Q: A methionine on one of the target's helices offers a flexible, greasy side chain for a binder to cover. The target is a bacterial D-tyrosyl-tRNA(Tyr) deacylase: MISHVVMWKLKNISEGDEVVRRLKNLEGKIPGLISIEAGADTNRSDAAWDVVLISTHESKDALDSYQVHPDHMEVKKFIGSVAAERAVVDFSGS

The starting binder is a nanobody, numbered sequentially: QVQLVESGGGLVQAGGSLRLSCAASGSSVSGYSIGWYRQAPGKQRELVAAIFTSGGTNYADSVKGRFTLSRDNAKNTVYLQMNSLKPEDTAVYYCNVVESLLYWGQGTQVTVSS

Here is the predicted structure of the unmutated complex.
């Protein structure tokens, strides 16, 4: 099982709710995606990023398939149009 | 930090071949999962093929058996070999980092005449 954690800084933080909505809409649509959660940062600390995705995948192959799935690609195209920066950590849970 | 530049497009007759290049600079191409995308007139951009950091590949059904991805780490380049080209393969072809899709290059035009 692979945990996939992504954060974005947005060009305009007003787009955060739409990013979250599109990410959450992937739930149940992609084979090998176990769980998906997304949220916009609310505390707004000095080090805060703007939006987070937390998803879990059955395997590395499942994560790769997720990255090229048509439904996810549409979400990535939208996020790519509104995001300034992206950071990611992928790790195995035990 | 990785910059990608597409090249190798052109005009070719149906049944012909072209090899597209995705040249990387600023970083090693082997550290990224790279995808080729295409956009035909009046259509949305679609994934054609991807090569993952593991070396695994994914191909759209419409190009399986005709298109082949490869990576040359010495030249810091990903290639898309396109064989048995059809008029419906006519499009602007782009390469990008699969996970982010933050920026798109100019692309390279492929035109397949009957």
């Amino acid at each position: 099982m692979i945990s996939h954690v992504v954060m974005w800084k947005l060009k305009n933080i007003s787009e955060g709710d739409e990013v979250v909505r599109r990410l959450k809409n992937l739930e149940g649509k992609i084979p090998g995606l176990i769980s998906i959660e997304a949220g916009a940062d609310t505390n707004r600390s000095d080090a805060a990023w703007d939006v987070v995705l937390i998803s879990t995948h059955e395997s590395k192959d499942a994560l790769d398939s997720y990255q090229v799935h048509p439904d996810h690609m549409e979400v990535k195209k939208f996020i790519g149009s509104v995001a300034a920066e992206r950071a990611v950590v992928d790790f195995s849970g035990s | 930090q990785v910059q990608l530049v597409e090249s190798g497009g052109g005009l070719v007759q149906a049944g012909g071949s072209l090899r597209l290049s995705c040249a990387a600079s600023g970083s090693s191409v082997s550290g990224y999962s790279i995808g080729w995308y295409r956009q035909a007139p009046g259509k949305q951009r679609e994934l054609v093929a991807a090569i993952f950091t593991s070396g695994g590949t994914n191909y759209a059904d419409s190009v399986k058996g005709r298109f082949t991805l490869s990576r040359d780490n010495a030249k810091n380049t990903v290639y898309l070999q396109m064989n048995s080209l059809k008029p419906e393969d006519t499009a602007v072809y782009y390469c990008n980092v699969v996970e982010s899709l933050l920026y798109w290059g100019q692309g390279t035009q492929v035109t397949v005449s009957s």

How do they meet?

A: The binder's framework residue Tyr37 rests on that methionine, the target's Met73. CDR2 lies by the target's Asp64 and Val68, and CDR3 runs from Gln67 toward Ala83. Every structure and binding effect here is computed, not measured. Each mutant is built on and compared with the template, the best design so far.

Q: In the binder's CDR3, Glu99 touches the target's Gln67, near the like-charged Asp90, and Leu102 touches Ala83. Would you expect aspartate in place of both to loosen the hold?

A: Yes, greatly, by prediction. No reliable complex emerges. Charge may suit the greasy Ala83 contact poorly, but either mutation could be responsible.

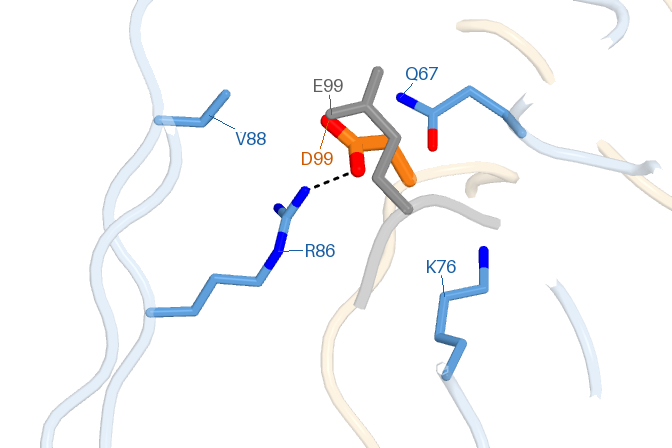
Aspartate in place of Glu99 near Gln67, Lys76 and Arg86, with the old side chain gray, the new one orange and target residues blue. Each close-up shows one of several predicted models, with close polar atoms joined by dashes; the description keeps to bonds found in a majority of the models.

Q: Asn58, in CDR2, lies against the target's Val68. Would phenylalanine in its place bind less well?

A: No, it is predicted to bind better, and becomes the template. The ring meets the same valine, probably covering that nonpolar side chain better than an amide does.

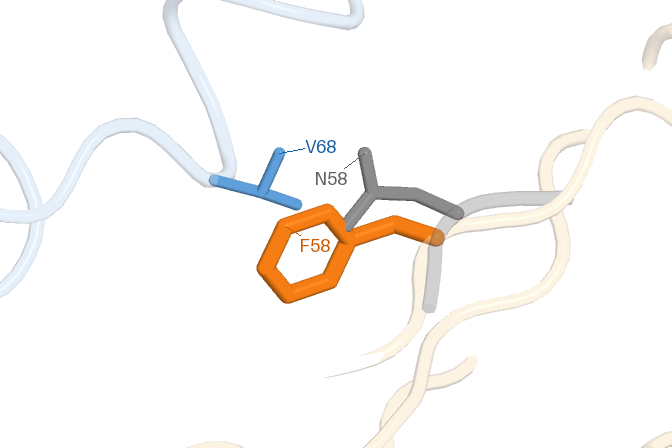
Phenylalanine in place of Asn58, beside the target's Val68.

Q: Leu102 now touches the target's Ala83 and Glu85. Does methionine in its place make a stronger or weaker candidate?

A: Stronger, the predictions suggest, so it is kept. Methionine reaches Ala84 as well; its unbranched chain may lie more easily along the start of this strand.

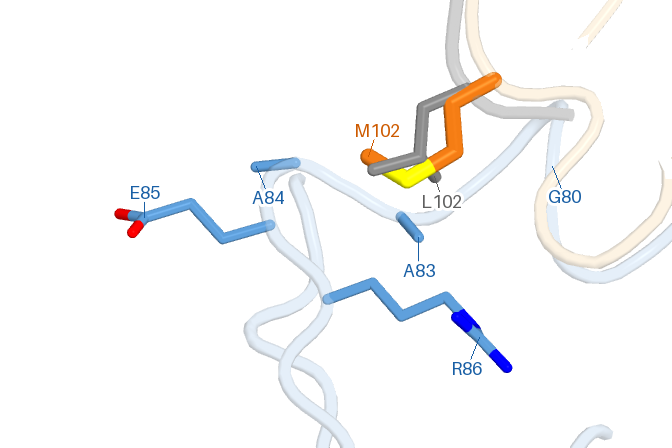
Methionine in place of Leu102, with the target's Ala83, Ala84 and Glu85.

Q: With histidine in place of Met102, which spans Ala83 to Glu85, does the mutant bind less well?

A: Yes, far less well in the model, which cannot place it confidently. A rigid, polar ring presumably cannot follow the surface as methionine does.

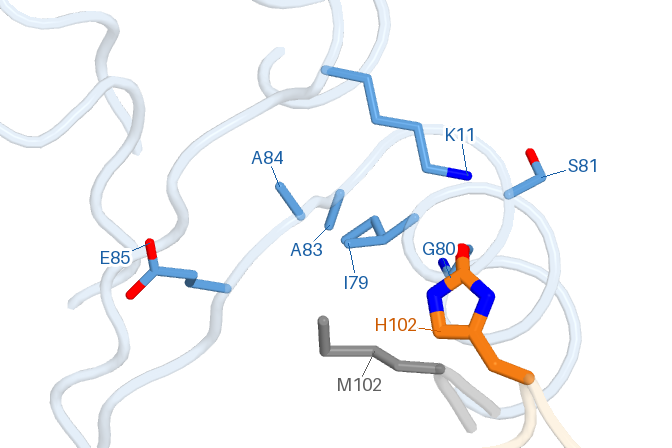
Histidine in place of Met102, near the target's Ala83, Ala84 and Glu85.

Q: Val98, in CDR3, touches the target's Gln67 and hydrogen-bonds to Lys76 through backbone. Does serine in its place, with phenylalanine in place of Met102 along the strand, leave binding unchanged?

A: No, predicted binding drops sharply, and the arrangement is uncertain. Serine gives up nonpolar surface and phenylalanine adds stiff bulk; either might hurt.

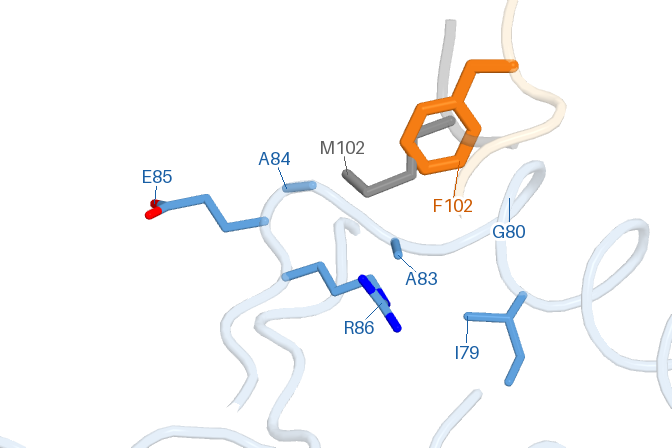
Phenylalanine in place of Met102, near the target's Ala83, Ala84 and Glu85.

Q: The binder's Phe52 touches Asp64 and Val68, and Phe58 shares that valine. Would you expect tyrosine in place of both to loosen the hold?

A: Yes, the computed hold is far looser, with no dependable docking. An added hydroxyl may be crowded or lack a partner, though at which position is unclear.

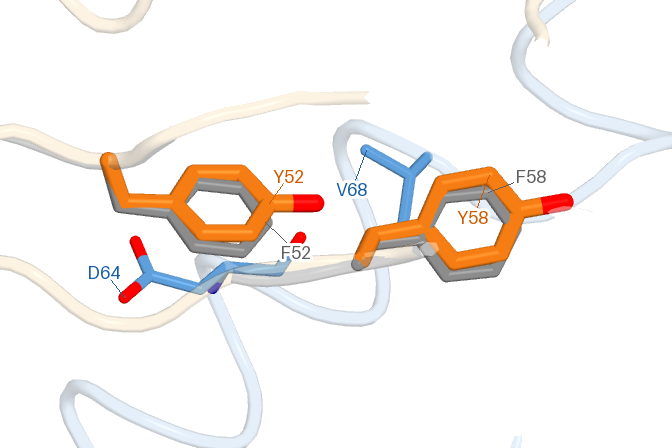
Tyrosine in place of Phe52 and Phe58, laid onto the earlier design's pose by the target's Asp64 and Val68.

Q: Glu99 touches Gln67 and now has a backbone hydrogen bond to the target's Arg86. Would aspartate in its place, alone, bind less well?

A: Yes, less well, by prediction. It keeps that bond and gains a salt bridge and side-chain contact with Arg86, but leaves Gln67, while the binder's Leu47 loses Met73. The shorter chain may buy its charge pair at the expense of the wider fit.

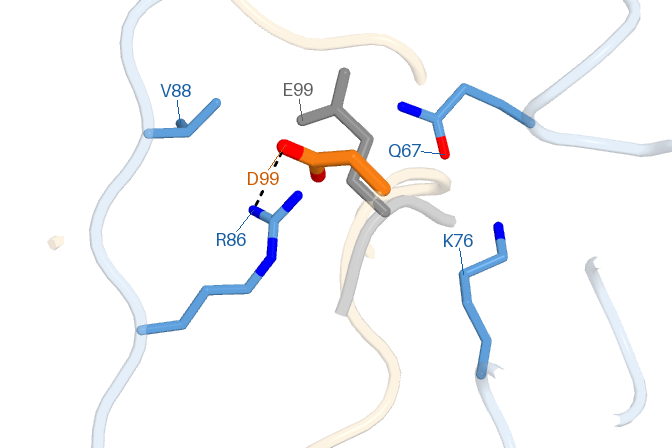
Aspartate in place of Glu99, with the target's Gln67 and Arg86.

Q: Ala50, in CDR2, only grazes the target's Val68. Is the mutant with tyrosine in its place a stronger or weaker candidate?

A: Much weaker, it seems: the prediction settles on no clear complex. A light contact need not mean spare room, and the ring probably crowds this spot.

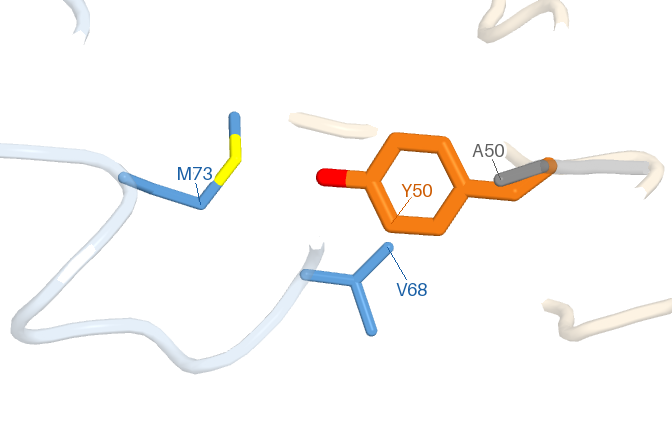
Tyrosine in place of Ala50, near the target's Val68 and Met73.

Q: Val98 meets Gln67 and Lys76, while Ser100 skims the target's Lys76, Gly80 and Arg86. With leucine in place of Val98 and aspartate in place of Ser100, does the mutant bind less well?

A: No, it is modelled to bind better, and both mutations enter the template. Leucine keeps valine's contacts and adds Val68, and aspartate lies against Arg86. The binder's Leu101 also gains Lys77, and Met102 gains Arg86. Longer nonpolar reach and complementary charge may both help, but neither is isolated.

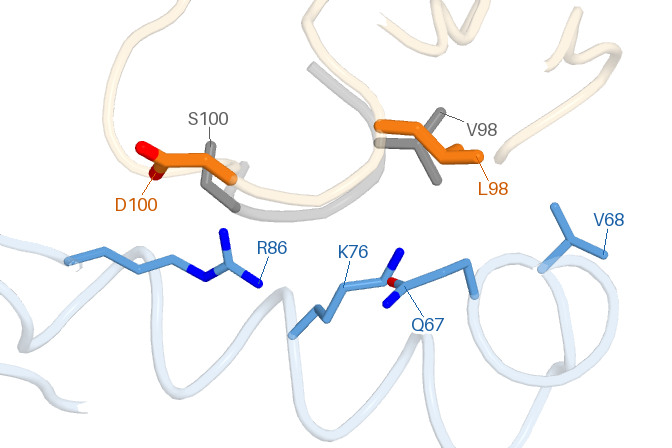
Leucine in place of Val98 and aspartate in place of Ser100, with the target's Gln67, Val68, Lys76 and Arg86.

Q: Does leucine in place of Phe58, which covers Val68, leave binding unchanged?

A: No, computed binding falls steeply. Leucine hardly reaches the valine, the binder's Arg45 loses its backbone hydrogen bond to Lys77, and Leu47 loses Met73. Shape apparently matters here beyond greasiness.

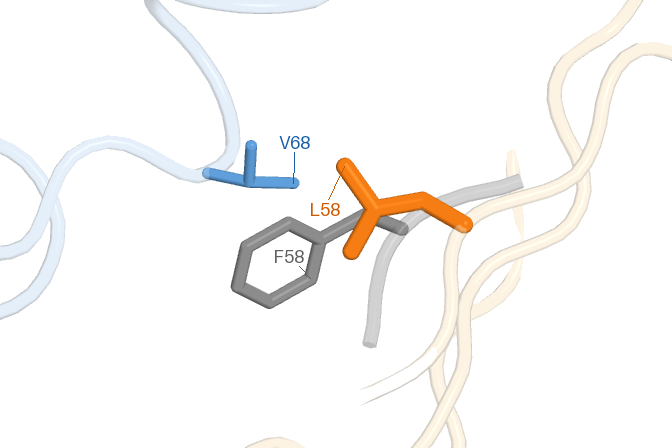
Leucine in place of Phe58, beside the target's Val68.

Q: Leu98 touches Gln67 and Val68, with the backbone bond to Lys76. Would you expect phenylalanine in its place to loosen the hold?

A: Yes, the predicted loss is large. The ring keeps those contacts and adds Met73, yet Arg45 loses Lys77 and Met102 loses Arg86. Its bulk may lever the binder away elsewhere.

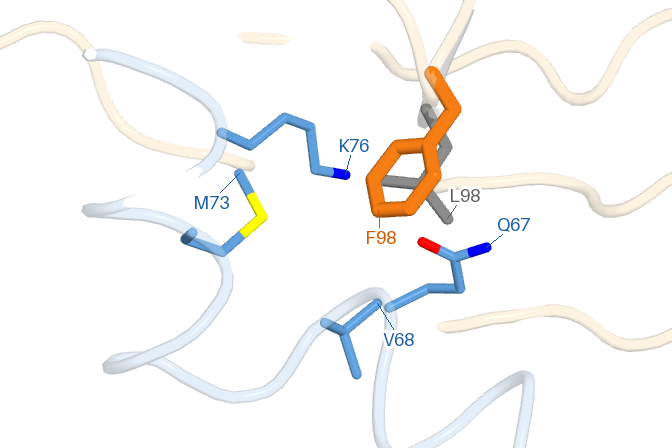
Phenylalanine in place of Leu98, among the target's Gln67, Val68, Met73 and Lys76.

Q: Would tyrosine in place of Leu98, amid the same target residues, bind less well?

A: Yes, much less well in the prediction, with no trustworthy placement. This again suggests too little room for an aromatic ring.

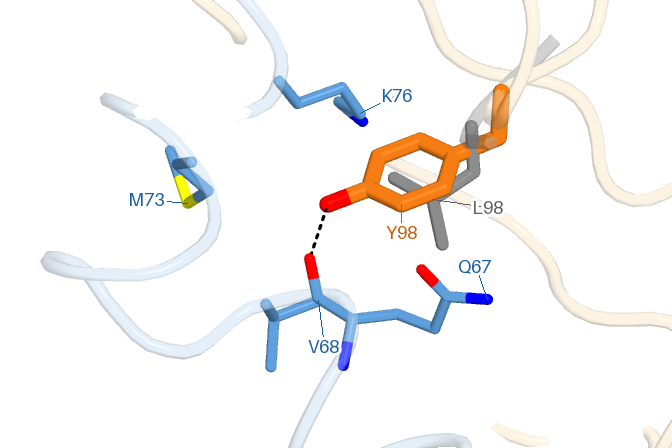
Tyrosine in place of Leu98, near the target's Gln67, Val68, Met73 and Lys76.

Q: Thr53, in CDR2, brushes the target's Lys60, and Met102 touches Gly80 and Ala83 through Arg86. Do glycine in place of Thr53 and alanine in place of Met102 make a stronger or weaker candidate?

A: Far weaker, by computation, with the complex unresolved. Alanine probably leaves the strand uncovered and glycine may slacken CDR2, but their effects cannot be separated.

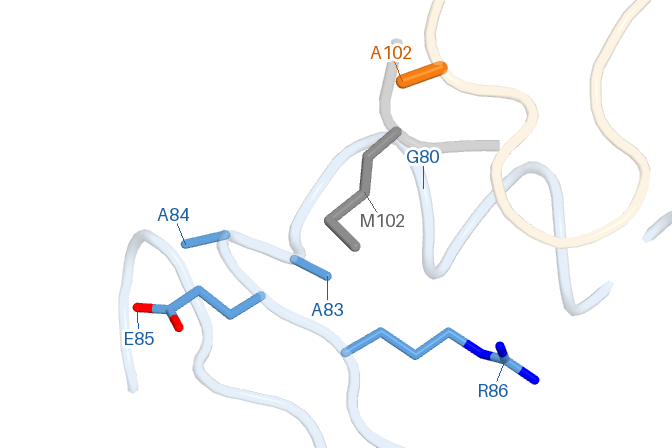
Alanine in place of Met102, near the target's Gly80 and Ala83 through Arg86.

Q: Ser54, in CDR2, makes only glancing contact with the target's Asp64. With arginine in its place, does the mutant bind less well?

A: No, it is predicted to bind better, and becomes the template. Arginine forms salt bridges with Asp61 and Asp64, lies along Lys60 and hydrogen-bonds to its backbone. Its length and positive charge seem to suit this acidic patch of helix.

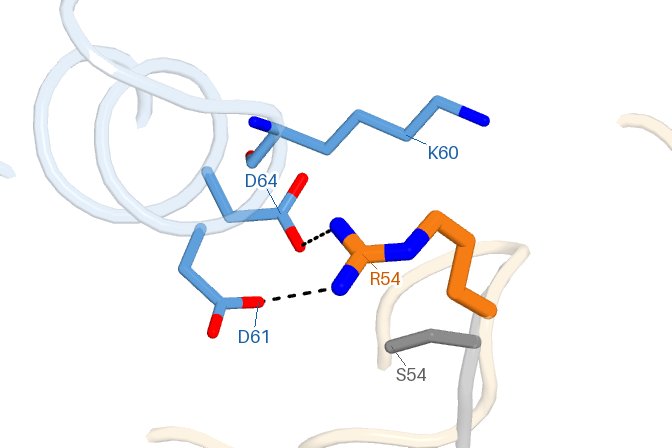
Arginine in place of Ser54, with the target's Lys60, Asp61 and Asp64.

Q: Does histidine in place of Phe58, against Val68, leave binding unchanged?

A: Yes, predicted binding is about the same, and phenylalanine stays. Histidine also covers the valine. Given the results with asparagine and leucine, a flat ring seems to be what counts.

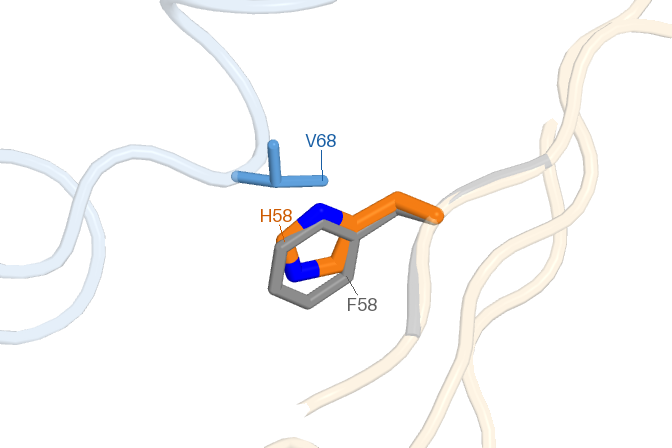
Histidine in place of Phe58, beside the target's Val68.

Q: Arg54 engages Lys60, Asp61 and Asp64, and Met102 spans Ala83 to Arg86. Would you expect leucine in place of both to loosen the hold?

A: Yes, markedly, in the model. Leu54 has no salt bridges and just skims Lys60, while Leu102 keeps only Ala83 and Glu85. Asp100 loses Arg86, and Arg45 and Leu101 both lose Lys77. Both mutations probably contribute, since each removes a residue favored earlier.

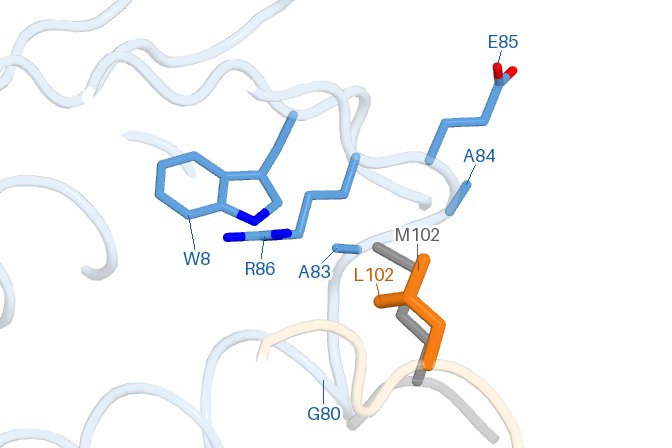
Leucine in place of Met102, with the target's Ala83 through Arg86.

Q: Leu98 meets Gln67, Val68 and Lys76, and Leu101 lies against the target's Lys76 and Lys77. Would tyrosine in place of Leu98, with valine in place of Leu101, bind less well?

A: Yes, far less well by prediction, and no convincing complex forms. Tyrosine alone has that effect, so this says little about valine.

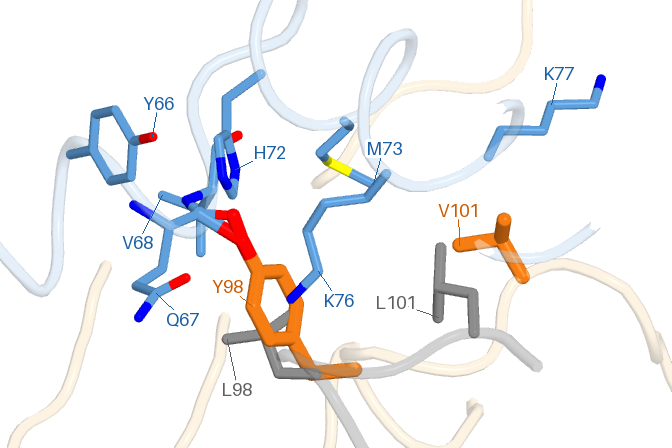
Tyrosine in place of Leu98 and valine in place of Leu101, near the target's Gln67, Val68, Lys76 and Lys77.

Q: Which design comes out best?

A: The template carrying Arg54, Phe58, Leu98, Asp100 and Met102, which has a confidently modelled interface and is predicted to bind far better than the start: QVQLVESGGGLVQAGGSLRLSCAASGSSVSGYSIGWYRQAPGKQRELVAAIFTRGGTFYADSVKGRFTLSRDNAKNTVYLQMNSLKPEDTAVYYCNVLEDLMYWGQGTQVTVSS

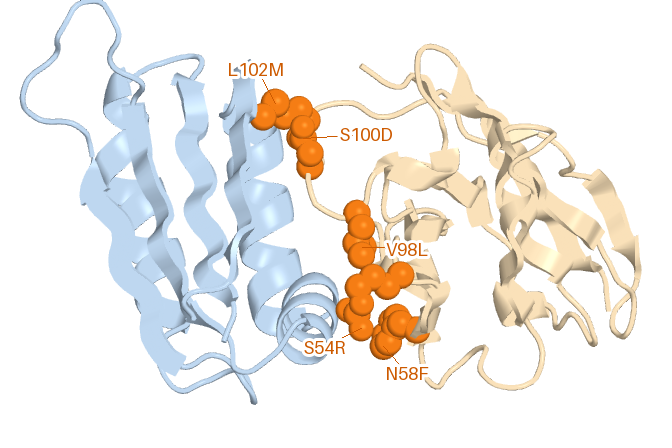
The final complex, with the target pale blue, the binder pale orange and side chains that differ from the start as orange spheres.

Q: What does this target want from a binder?

A: The predictions favor close-fitting cover for the target's Val68 and Met73, supplied by the binder's Tyr37, Leu47 and Phe52, a flat ring at 58 and a medium aliphatic side chain at 98. Along the target's Ala83 to Arg86, they favor a flexible methionine at 102. Leu101 and the binder's Arg45 engage the target's helix around Lys77.

Charge helps the modelled fit at the edges, with arginine at 54 facing Asp61 and Asp64. Near the target's Arg86, glutamate is preferred to aspartate at 99, and aspartate at 100 fits, though it appears only together with Leu98.

The predictions disfavor aromatic rings at 98, tyrosine at 50, leucine at 58 and histidine at 102. They also warn against judging a mutation by its own contacts, since an extra salt bridge or nonpolar contact can come with greater losses elsewhere.